# Minibinder mutations against a DUF3861 protein

The target was a DUF3861 domain-containing protein from Alphaproteobacteria.

Target sequence: MPYRYRVSLEETDNGDTEKRRLVFDTVNHDDIFSVIDRIAAKSVLPADETAEFAVGLKLFGEIMLRHRGDPLFQELLGQVGAFIRKLKALEDRSPADAEA

Starting binder: SPIEDALAFPLANPEADEISEEIRRAVKAGESKEVVDRLFERLRRAVGPGPPSDYLADVQEEYRRQ

Predicted structure:
């Protein structure tokens, strides 16, 4: 049931000849690629920001769920859950409809 | 509601979505706690073991005590 990913973060252009890289493995309860598609269908963000938002949401969310007993994350759980609930409740829209 | 917030976390699990809707309806209809517990157990099975299932279990227990 759990989905496993390898995430790579690489600097592309920072005005420096050396570029830093970070790679880590992660586990998620959702198929993040399916989440990207579902969020794209909502047309709530510019198309070039959808993957960034979806990946960020799911990576952060999984850590928060894993550590839900920690006071740092506990209060936030309900707020993030309510946010995701609102996101899911949005009707699917074409990009043209969203820009109108 | 703590229940609705917890139900939201699976974003790409159609089976979980269906069971979550059943839970929402059962709670709104005032179904027995036993009925709602059975639905939570089905949902946790559909989500699979892990942090989201553990969170749902916490919410289930809190609802049971009300």
């Amino acid at each position: 049931m759990p989905y496993r990913y390898r995430v790579s973060l690489e600097e592309t252009d920072n005005g420096d000849t050396e570029k830093r890289r970070l790679v880590f493995d992660t586990v998620n309860h959702d198929d993040i690629f399916s989440v990207i598609d579902r969020i794209a269908a909502k047309s709530v963000l510019p198309a070039d920001e959808t993957a960034e938002f979806a990946v960020g949401l799911k990576l952060f969310g999984e850590i928060m769920l894993r550590h839900r007993g920690d006071p740092l994350f506990q209060e936030l759980l309900g707020q993030v859950g309510a946010f995701i609930r609102k996101l899911k409740a949005l009707e699917d829209r074409s990009p043209a409809d969203a820009e109108a | 509601s703590p229940i609705e917030d917890a139900l939201a976390f699976p974003l790409a699990n159609p089976e979980a979505d269906e069971i979550s809707e059943e839970i929402r309806r059962a709670v709104k209809a005032g179904e027995s706690k036993e009925v709602v517990d059975r639905l939570f157990e089905r949902l946790r099975r559909a989500v699979g073991p892990g942090p989201p299932s553990d969170y749902l279990a916490d919410v289930q227990e809190e609802y049971r005590r009300q």

Every structure here was predicted, and every statement about binding was inferred from those predictions, with nothing measured.

## The target's Arg68 and Arg38

The first candidate, Asp58Ser, ranked level with the starting design. In the binder's fourth helix, Asp58 had formed a salt bridge with the target's Arg68, which the shorter, neutral serine only grazed. That charge pair appeared dispensable, and the starting design remained the running best.

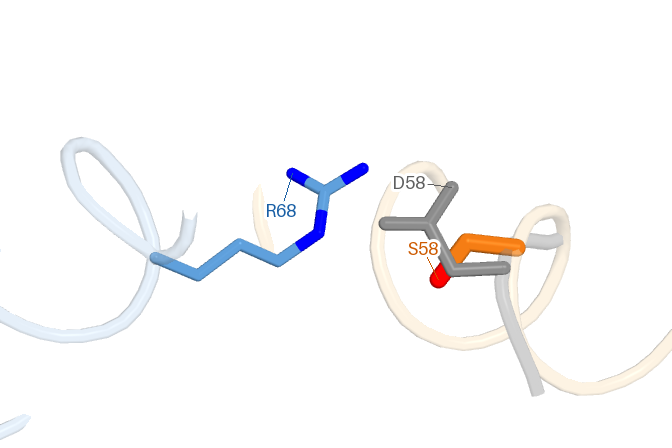
Asp58Ser beside the target's Arg68, with the old side chain in gray, the new one in orange and target residues in blue. Each close-up shows one of several predicted models, with close polar atoms joined by dashes; the text goes by what most predictions agree on, which may be fewer bonds.

Pro14Asp was predicted to improve binding and became the running best. Pro14, in the binder's second helix, had made no lasting contact, whereas aspartate formed a salt bridge with the target's Arg38. That arginine gave up its links to the binder's Asp17 and Leu11 backbone and came to rest against the binder's Ala12. A carboxylate at position 14 probably offered it a better-placed partner.

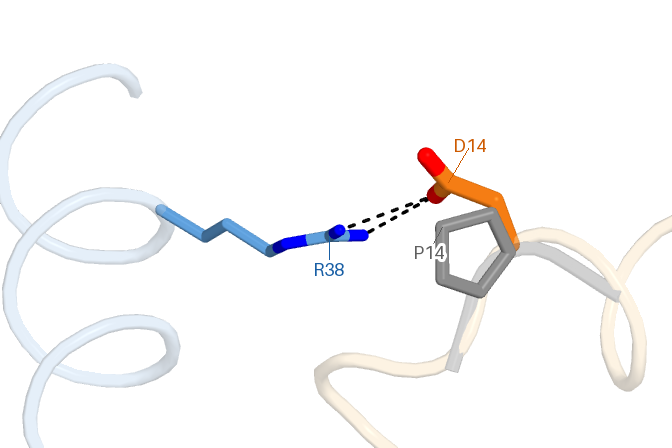
Pro14Asp with the target's Arg38.

## The binder's first loop and its flanking helices

Leu11Glu underperformed badly in silico and was discarded. The binder's Leu11 had sat against the target's Val35, Lys58, Ile84 and Lys88, with its backbone hydrogen-bonded to the target's Asp30. The mutant could not be placed reliably on the target. Despite the nearby lysines, the site probably needed a hydrocarbon side chain, since burying a carboxylate beside valine and isoleucine means stripping away its water.

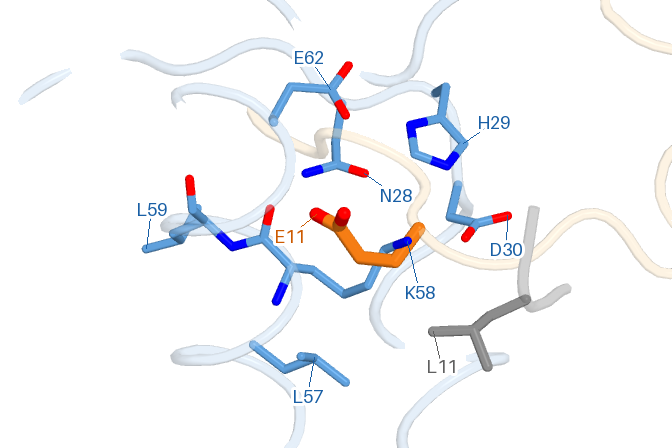
Leu11Glu laid onto the earlier design's pose, with target residues including Asp30, Leu57, Lys58 and Glu62.

Ala8Val + Asp54Asn left predicted binding about the same and was not kept. In the binder's first helix, Val8 retained alanine's contacts with the target's Gly81, Ile84 and Lys88, but both it and the binder's Glu4 lost touch with the target's Arg85. In the fourth helix, Asn54 lacked the backbone hydrogen bond that Asp54 had made with the target's Arg68. The binder's Pro10 gained contact with the target's His29, so small gains and losses may have cancelled.

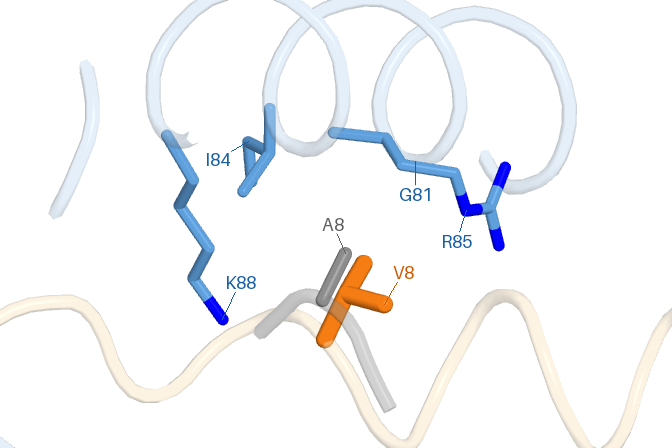
Ala8Val with the target's Gly81, Ile84, Arg85 and Lys88.

With Asp14Tyr, the candidate ranked far lower, and aspartate stayed. Tyrosine removed the charge that paired with the target's Arg38, and no dependable binding mode emerged. The original proline had managed without that salt bridge, so the ring's bulk or a change at the start of the binder's helix may also have mattered.

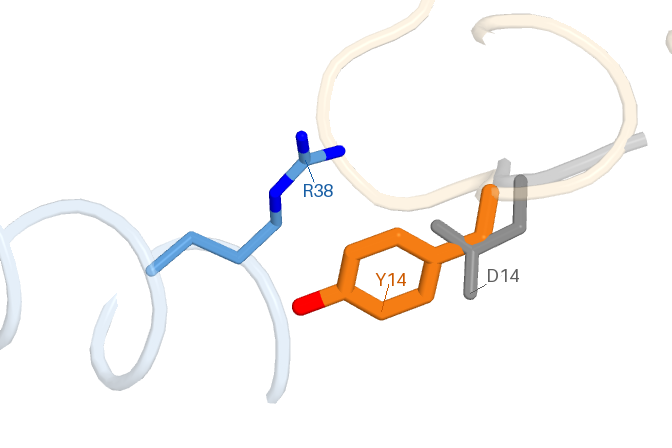
Asp14Tyr with the target's Arg38.

Phe9His was a poorer predicted binder and was set aside. From the binder's loop, Phe9 had reached into a hydrophobic patch formed by the target's Met64, Leu65, Leu77, Val80, Gly81 and Ile84, while its backbone hydrogen-bonded to the target's His29 and Lys58. The mutant's placement was uncertain. Histidine's smaller, polar ring was probably a poor match for so greasy a surface.

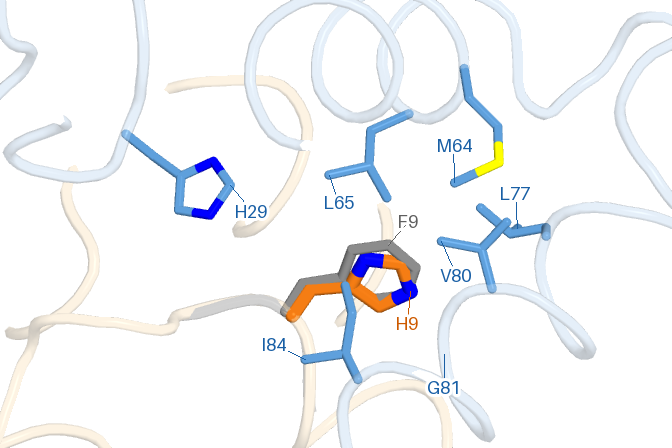
Phe9His among the target's His29, Met64, Leu65, Leu77, Val80, Gly81 and Ile84.

Leu11Val + Pro51Gln was predicted to impair binding severely and was dropped. Valine shortened the binder side chain that had reached the target's Val35 and Ile84. Glutamine replaced a rigid proline in the binder's fourth helix that had leaned on the target's Leu65 and Arg66. Either change could have loosened the fit, but no trustworthy complex was obtained and their effects could not be separated.

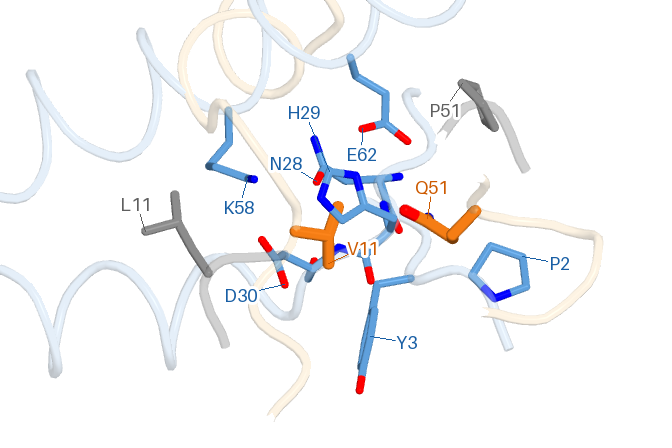
Leu11Val + Pro51Gln laid onto the earlier design's pose, with target residues including Pro2, His29, Asp30, Lys58 and Glu62.

Ala12Ser + Asp14Ala also ranked far below the running best, which stood. The binder's Ala12 had nestled against the target's Ser34 and Arg38, with a backbone hydrogen bond to its Asp30. Serine made this spot more polar, while alanine at position 14 removed the salt bridge to the same arginine. Together they may have undermined the hold on Arg38, though the model was too uncertain to show it.

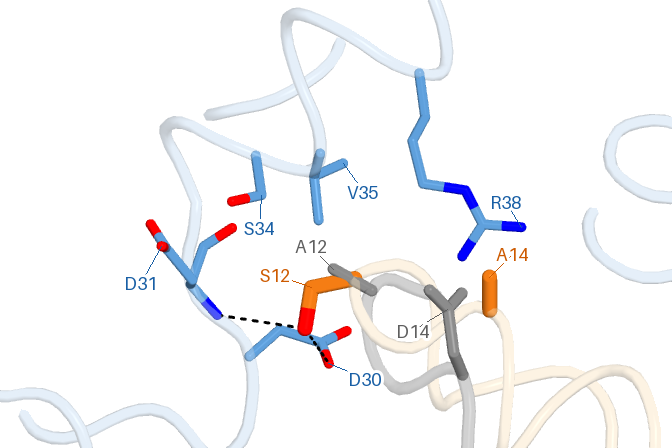
Ala12Ser + Asp14Ala near the target's Asp30, Ser34, Val35 and Arg38.

Asp5Phe was predicted to diminish binding sharply and was not adopted. In the binder's first helix, Asp5 had lain against the target's Gly78 and formed a salt bridge with its Arg85. The mutant had no reliable docked position. Phenylalanine plausibly both forfeited the charge pair and crowded a place where the helices of binder and target came close.

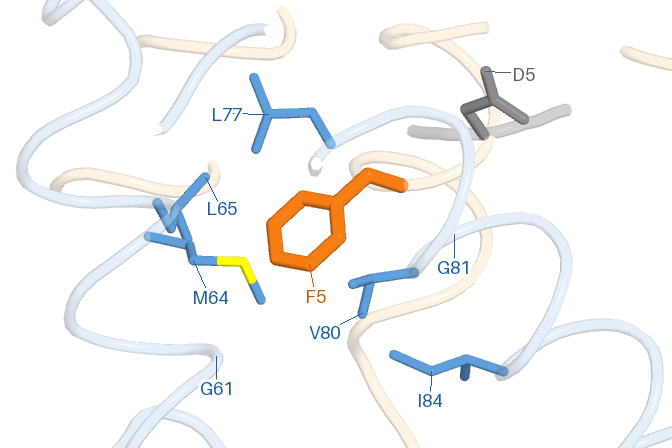
Asp5Phe with target residues including Met64, Leu65, Leu77, Val80 and Ile84.

Ala12Gly + Asn13Glu was a much poorer predicted binder and was likewise abandoned. Glycine removed the methyl group that had met the target's Ser34 and Arg38, and probably made the binder's loop more flexible. Asn13 had only brushed the target's Asp30 and Arg38, and a glutamate there might have been repelled by Asp30. With no credible arrangement for the complex, neither explanation could be singled out.

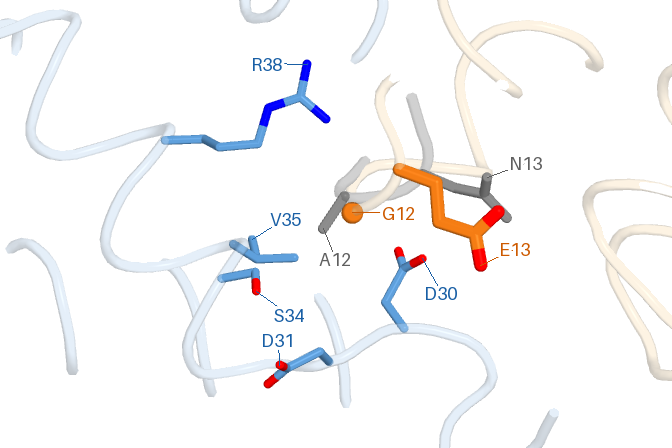
Ala12Gly + Asn13Glu near the target's Asp30, Asp31, Ser34 and Arg38.

Asp17Glu made no real difference in silico, so aspartate was retained. The longer acid in the binder's second helix kept the salt bridge with the target's Lys88, which also gained a hydrogen bond to the backbone of the binder's Leu7. The flexible lysine seemed able to accommodate either length.

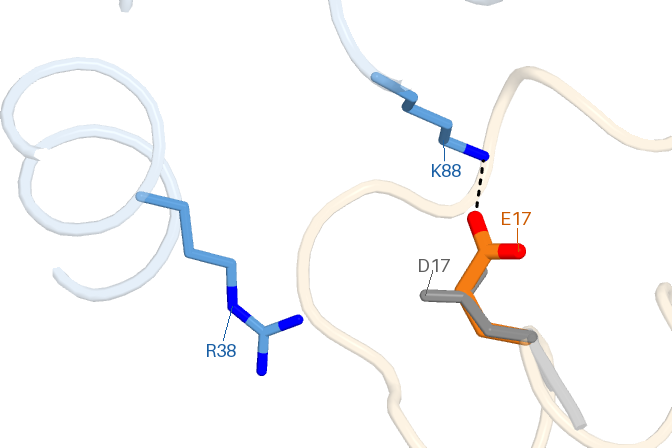
Asp17Glu with the target's Arg38 and Lys88.

Ala8Ile ranked lower and was not carried forward. Isoleucine preserved alanine's contacts with the target's Gly81, Ile84 and Arg85 and lay more fully against its Lys88. However, the binder's Glu4 and Asp5 no longer rested against the target's Arg85 and Gly78, respectively. Since valine had been tolerated in a double mutant, isoleucine may have just exceeded the available room and nudged the first helix away.

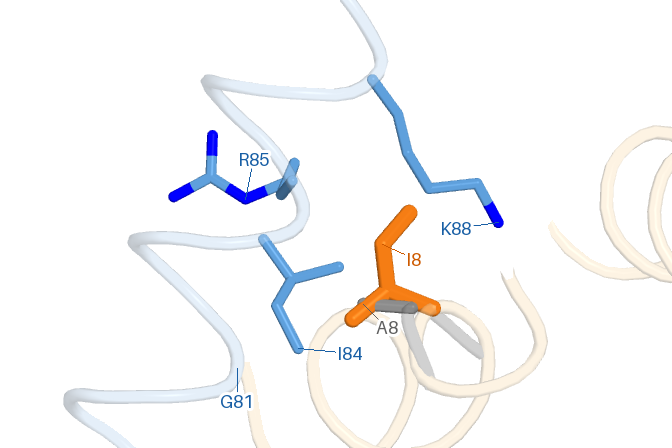
Ala8Ile with the target's Gly81, Ile84, Arg85 and Lys88.

## The target's His29 and Leu65, and the binder's third helix

Pro52Tyr outperformed the running best by a wide margin in silico and replaced it. In the binder's fourth helix, tyrosine touched the same target residues as proline had, His29 and Leu65, but its broad aromatic ring probably covered them better. The interface also shifted, with the binder's Asp5 settling against the target's Gly81 and Ala82, and its Pro10 against the target's His29. Meanwhile, the binder's Ala8 left Gly81, and its Phe9 lost the contact with the target's Met64 and the hydrogen bond to His29. These exchanges alone did not explain the size of the gain.

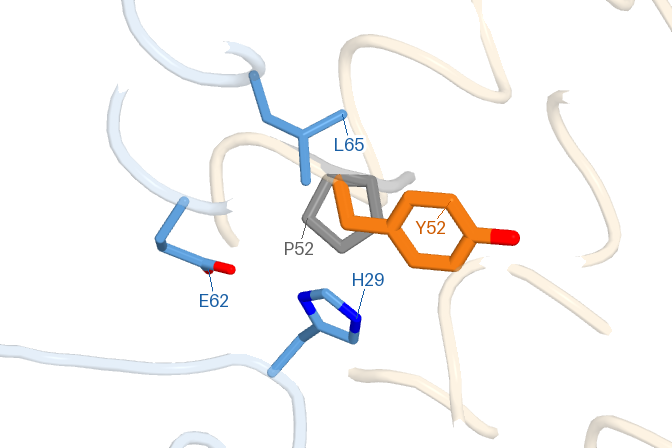
Pro52Tyr with the target's His29, Glu62 and Leu65.

Lys33Arg neither raised nor lowered the ranking appreciably and was not kept. Neither basic side chain, in the binder's third helix, made steady contact with the target. A salt bridge appeared elsewhere, between the binder's Glu4 and the target's Arg85, without evident benefit.

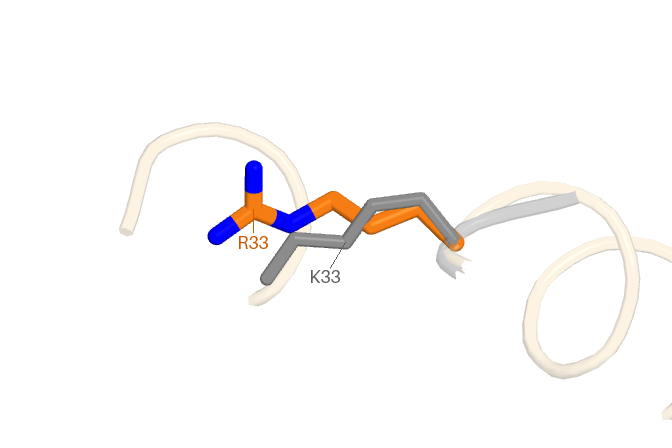
Lys33Arg, with no target residue close enough to be drawn.

## The target's hydrophobic surfaces and their edges

Phe9Gly was predicted to impair binding greatly, so phenylalanine stayed. The binder's ring had contacted the target's His29, Leu65, Leu77, Val80, Gly81 and Ile84, whereas glycine merely skimmed His29, Lys58 and Ile84. The binder's Glu4 and Asp5 also lost close contacts with the target's helix. Taken with the histidine result, this suggested that a large nonpolar side chain here anchored the surrounding segment.

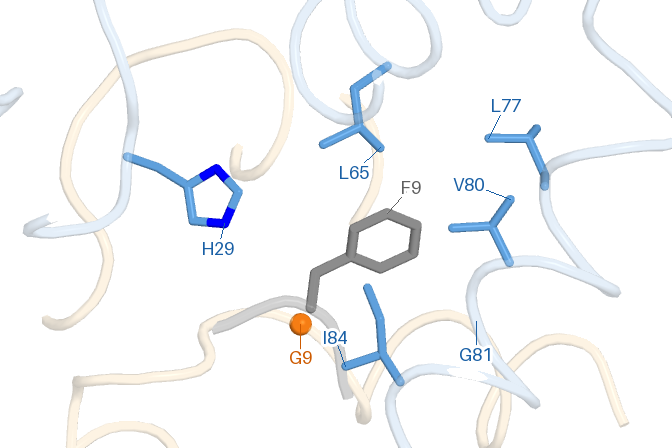
Phe9Gly among the target's His29, Leu65, Leu77, Val80, Gly81 and Ile84.

Tyr55Trp underperformed in silico and was dropped. Both rings reached from the binder's fourth helix to the target's Leu65, Arg68 and Leu77, so the contacts did not account for the decline. The larger indole may simply have fitted less comfortably.

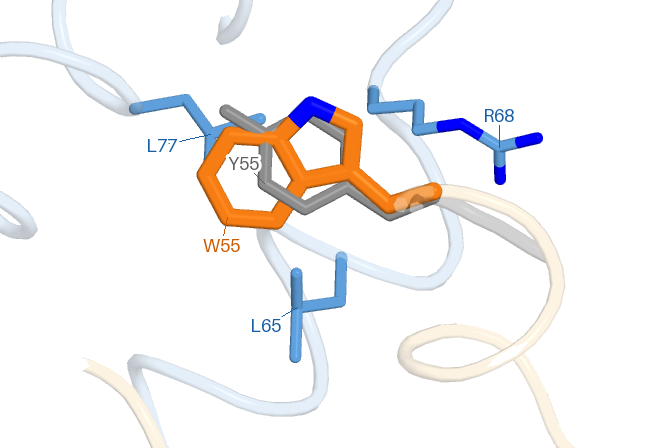
Tyr55Trp with the target's Leu65, Arg68 and Leu77.

Ile3Leu + Leu11Ile was a better predicted binder and became the running best. Position 3, in the binder's first helix, had no lasting target contact with either residue. Ile11 kept the backbone hydrogen bond to the target's Asp30 and the contacts with its Val35 and Ile84, but no longer leaned on its Lys88. The binder's Glu4 gained a salt bridge with the target's Arg85. Isoleucine may have suited the site by keeping leucine's hydrophobic bulk, which glutamate and valine lacked, in a different shape. Neither mutation was tried alone, however, so the credit belonged to the pair.

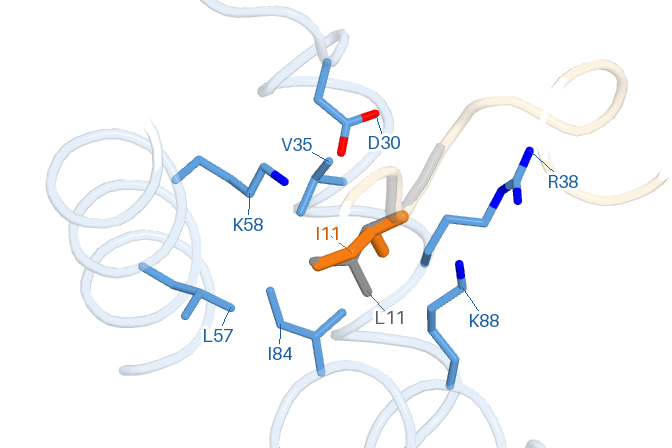
Leu11Ile with target residues including Asp30, Val35, Lys58, Ile84 and Lys88.

Pro49Arg ranked about even with the running best, which was retained. In the loop before the binder's fourth helix, proline had rested on the target's Pro2, which arginine hardly reached. This peripheral contact seemed to contribute little.

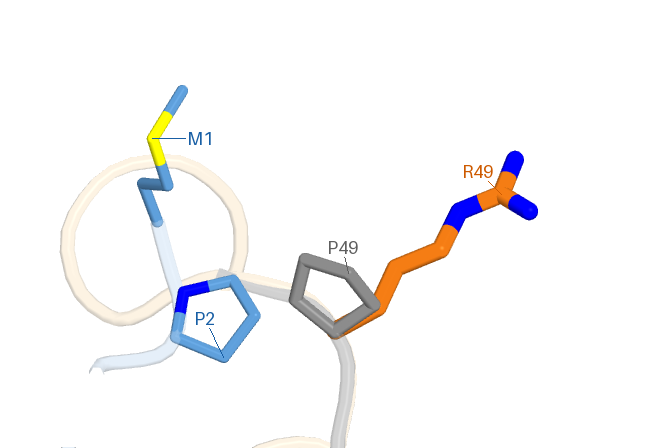
Pro49Arg beside the target's Met1 and Pro2.

Asn13Thr + Tyr55Glu was predicted to diminish binding substantially and was discarded. The binder's Thr13 made a hydrogen bond to the target's Asp30, which asparagine had only grazed, but its neighbor Ala12 lost contact with the target's Arg38. Glu55 stayed against the target's Leu65 and gained a salt bridge with its Arg68, yet no longer reached its Leu77. The new polar links may have been poor compensation for the lost nonpolar contact, although either mutation could have driven the drop.

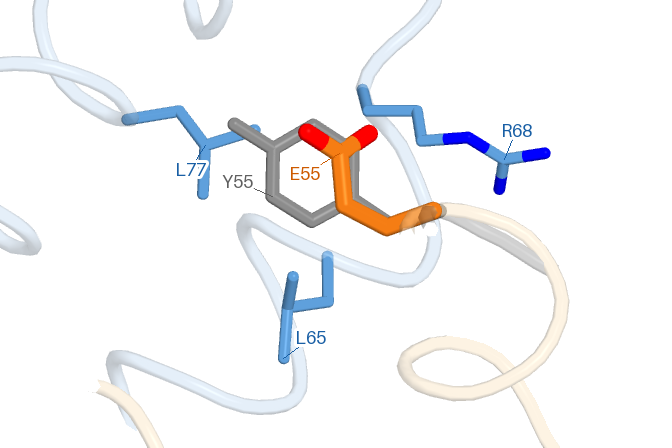
Tyr55Glu with the target's Leu65, Arg68 and Leu77.

## The resulting design and the target's preferences

The best design overall carried Ile3Leu + Leu11Ile + Pro14Asp + Pro52Tyr. It ranked far higher than the starting binder, and its interface was predicted with confidence.

Final sequence: SPLEDALAFPIANDEADEISEEIRRAVKAGESKEVVDRLFERLRRAVGPGPYSDYLADVQEEYRRQ

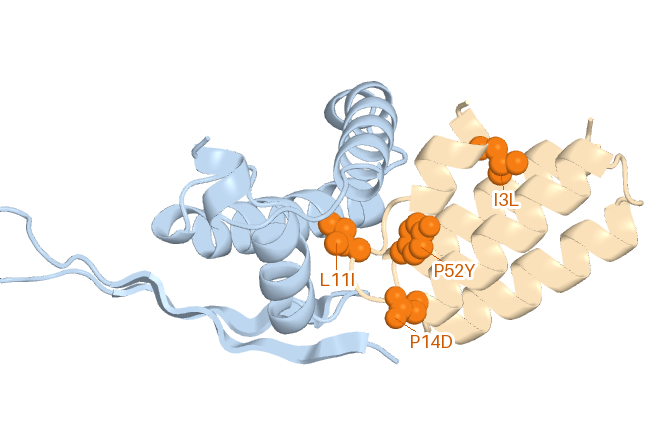
The whole final complex, with the target in pale blue, the binder in pale orange and the side chains that differ from the start as orange spheres.

The predictions favored a nonpolar center built on the binder's first loop. Position 9 called for phenylalanine against the target's Leu65, Leu77, Val80 and Ile84, and position 11 for isoleucine or leucine against its Val35 and Ile84. Small alanines suited positions 8 and 12, and the loop's backbone supplied hydrogen bonds to the target's Asp30, Lys58 and Lys88. In the binder's fourth helix, tyrosine was preferred both at position 52, over the target's His29 and Leu65, and at position 55, over its Leu65, Arg68 and Leu77.

Around this center, the models favored acids facing the target's basic residues: the binder's Asp14 at Arg38 and its Asp5 at Arg85. Either acid served at position 17 opposite the target's Lys88, while binder positions 33, 49 and 58 tolerated the substitutions tried.

The predictions argued against histidine or glycine at binder position 9, a negative charge at 11, and extra bulk such as phenylalanine at 5, isoleucine at 8, tyrosine at 14 or tryptophan at 55. Valine at 11, glutamine at 51, serine or glycine at 12, glutamate or threonine at 13, alanine at 14 and glutamate at 55 also warranted caution, though each was disfavored only as part of a pair.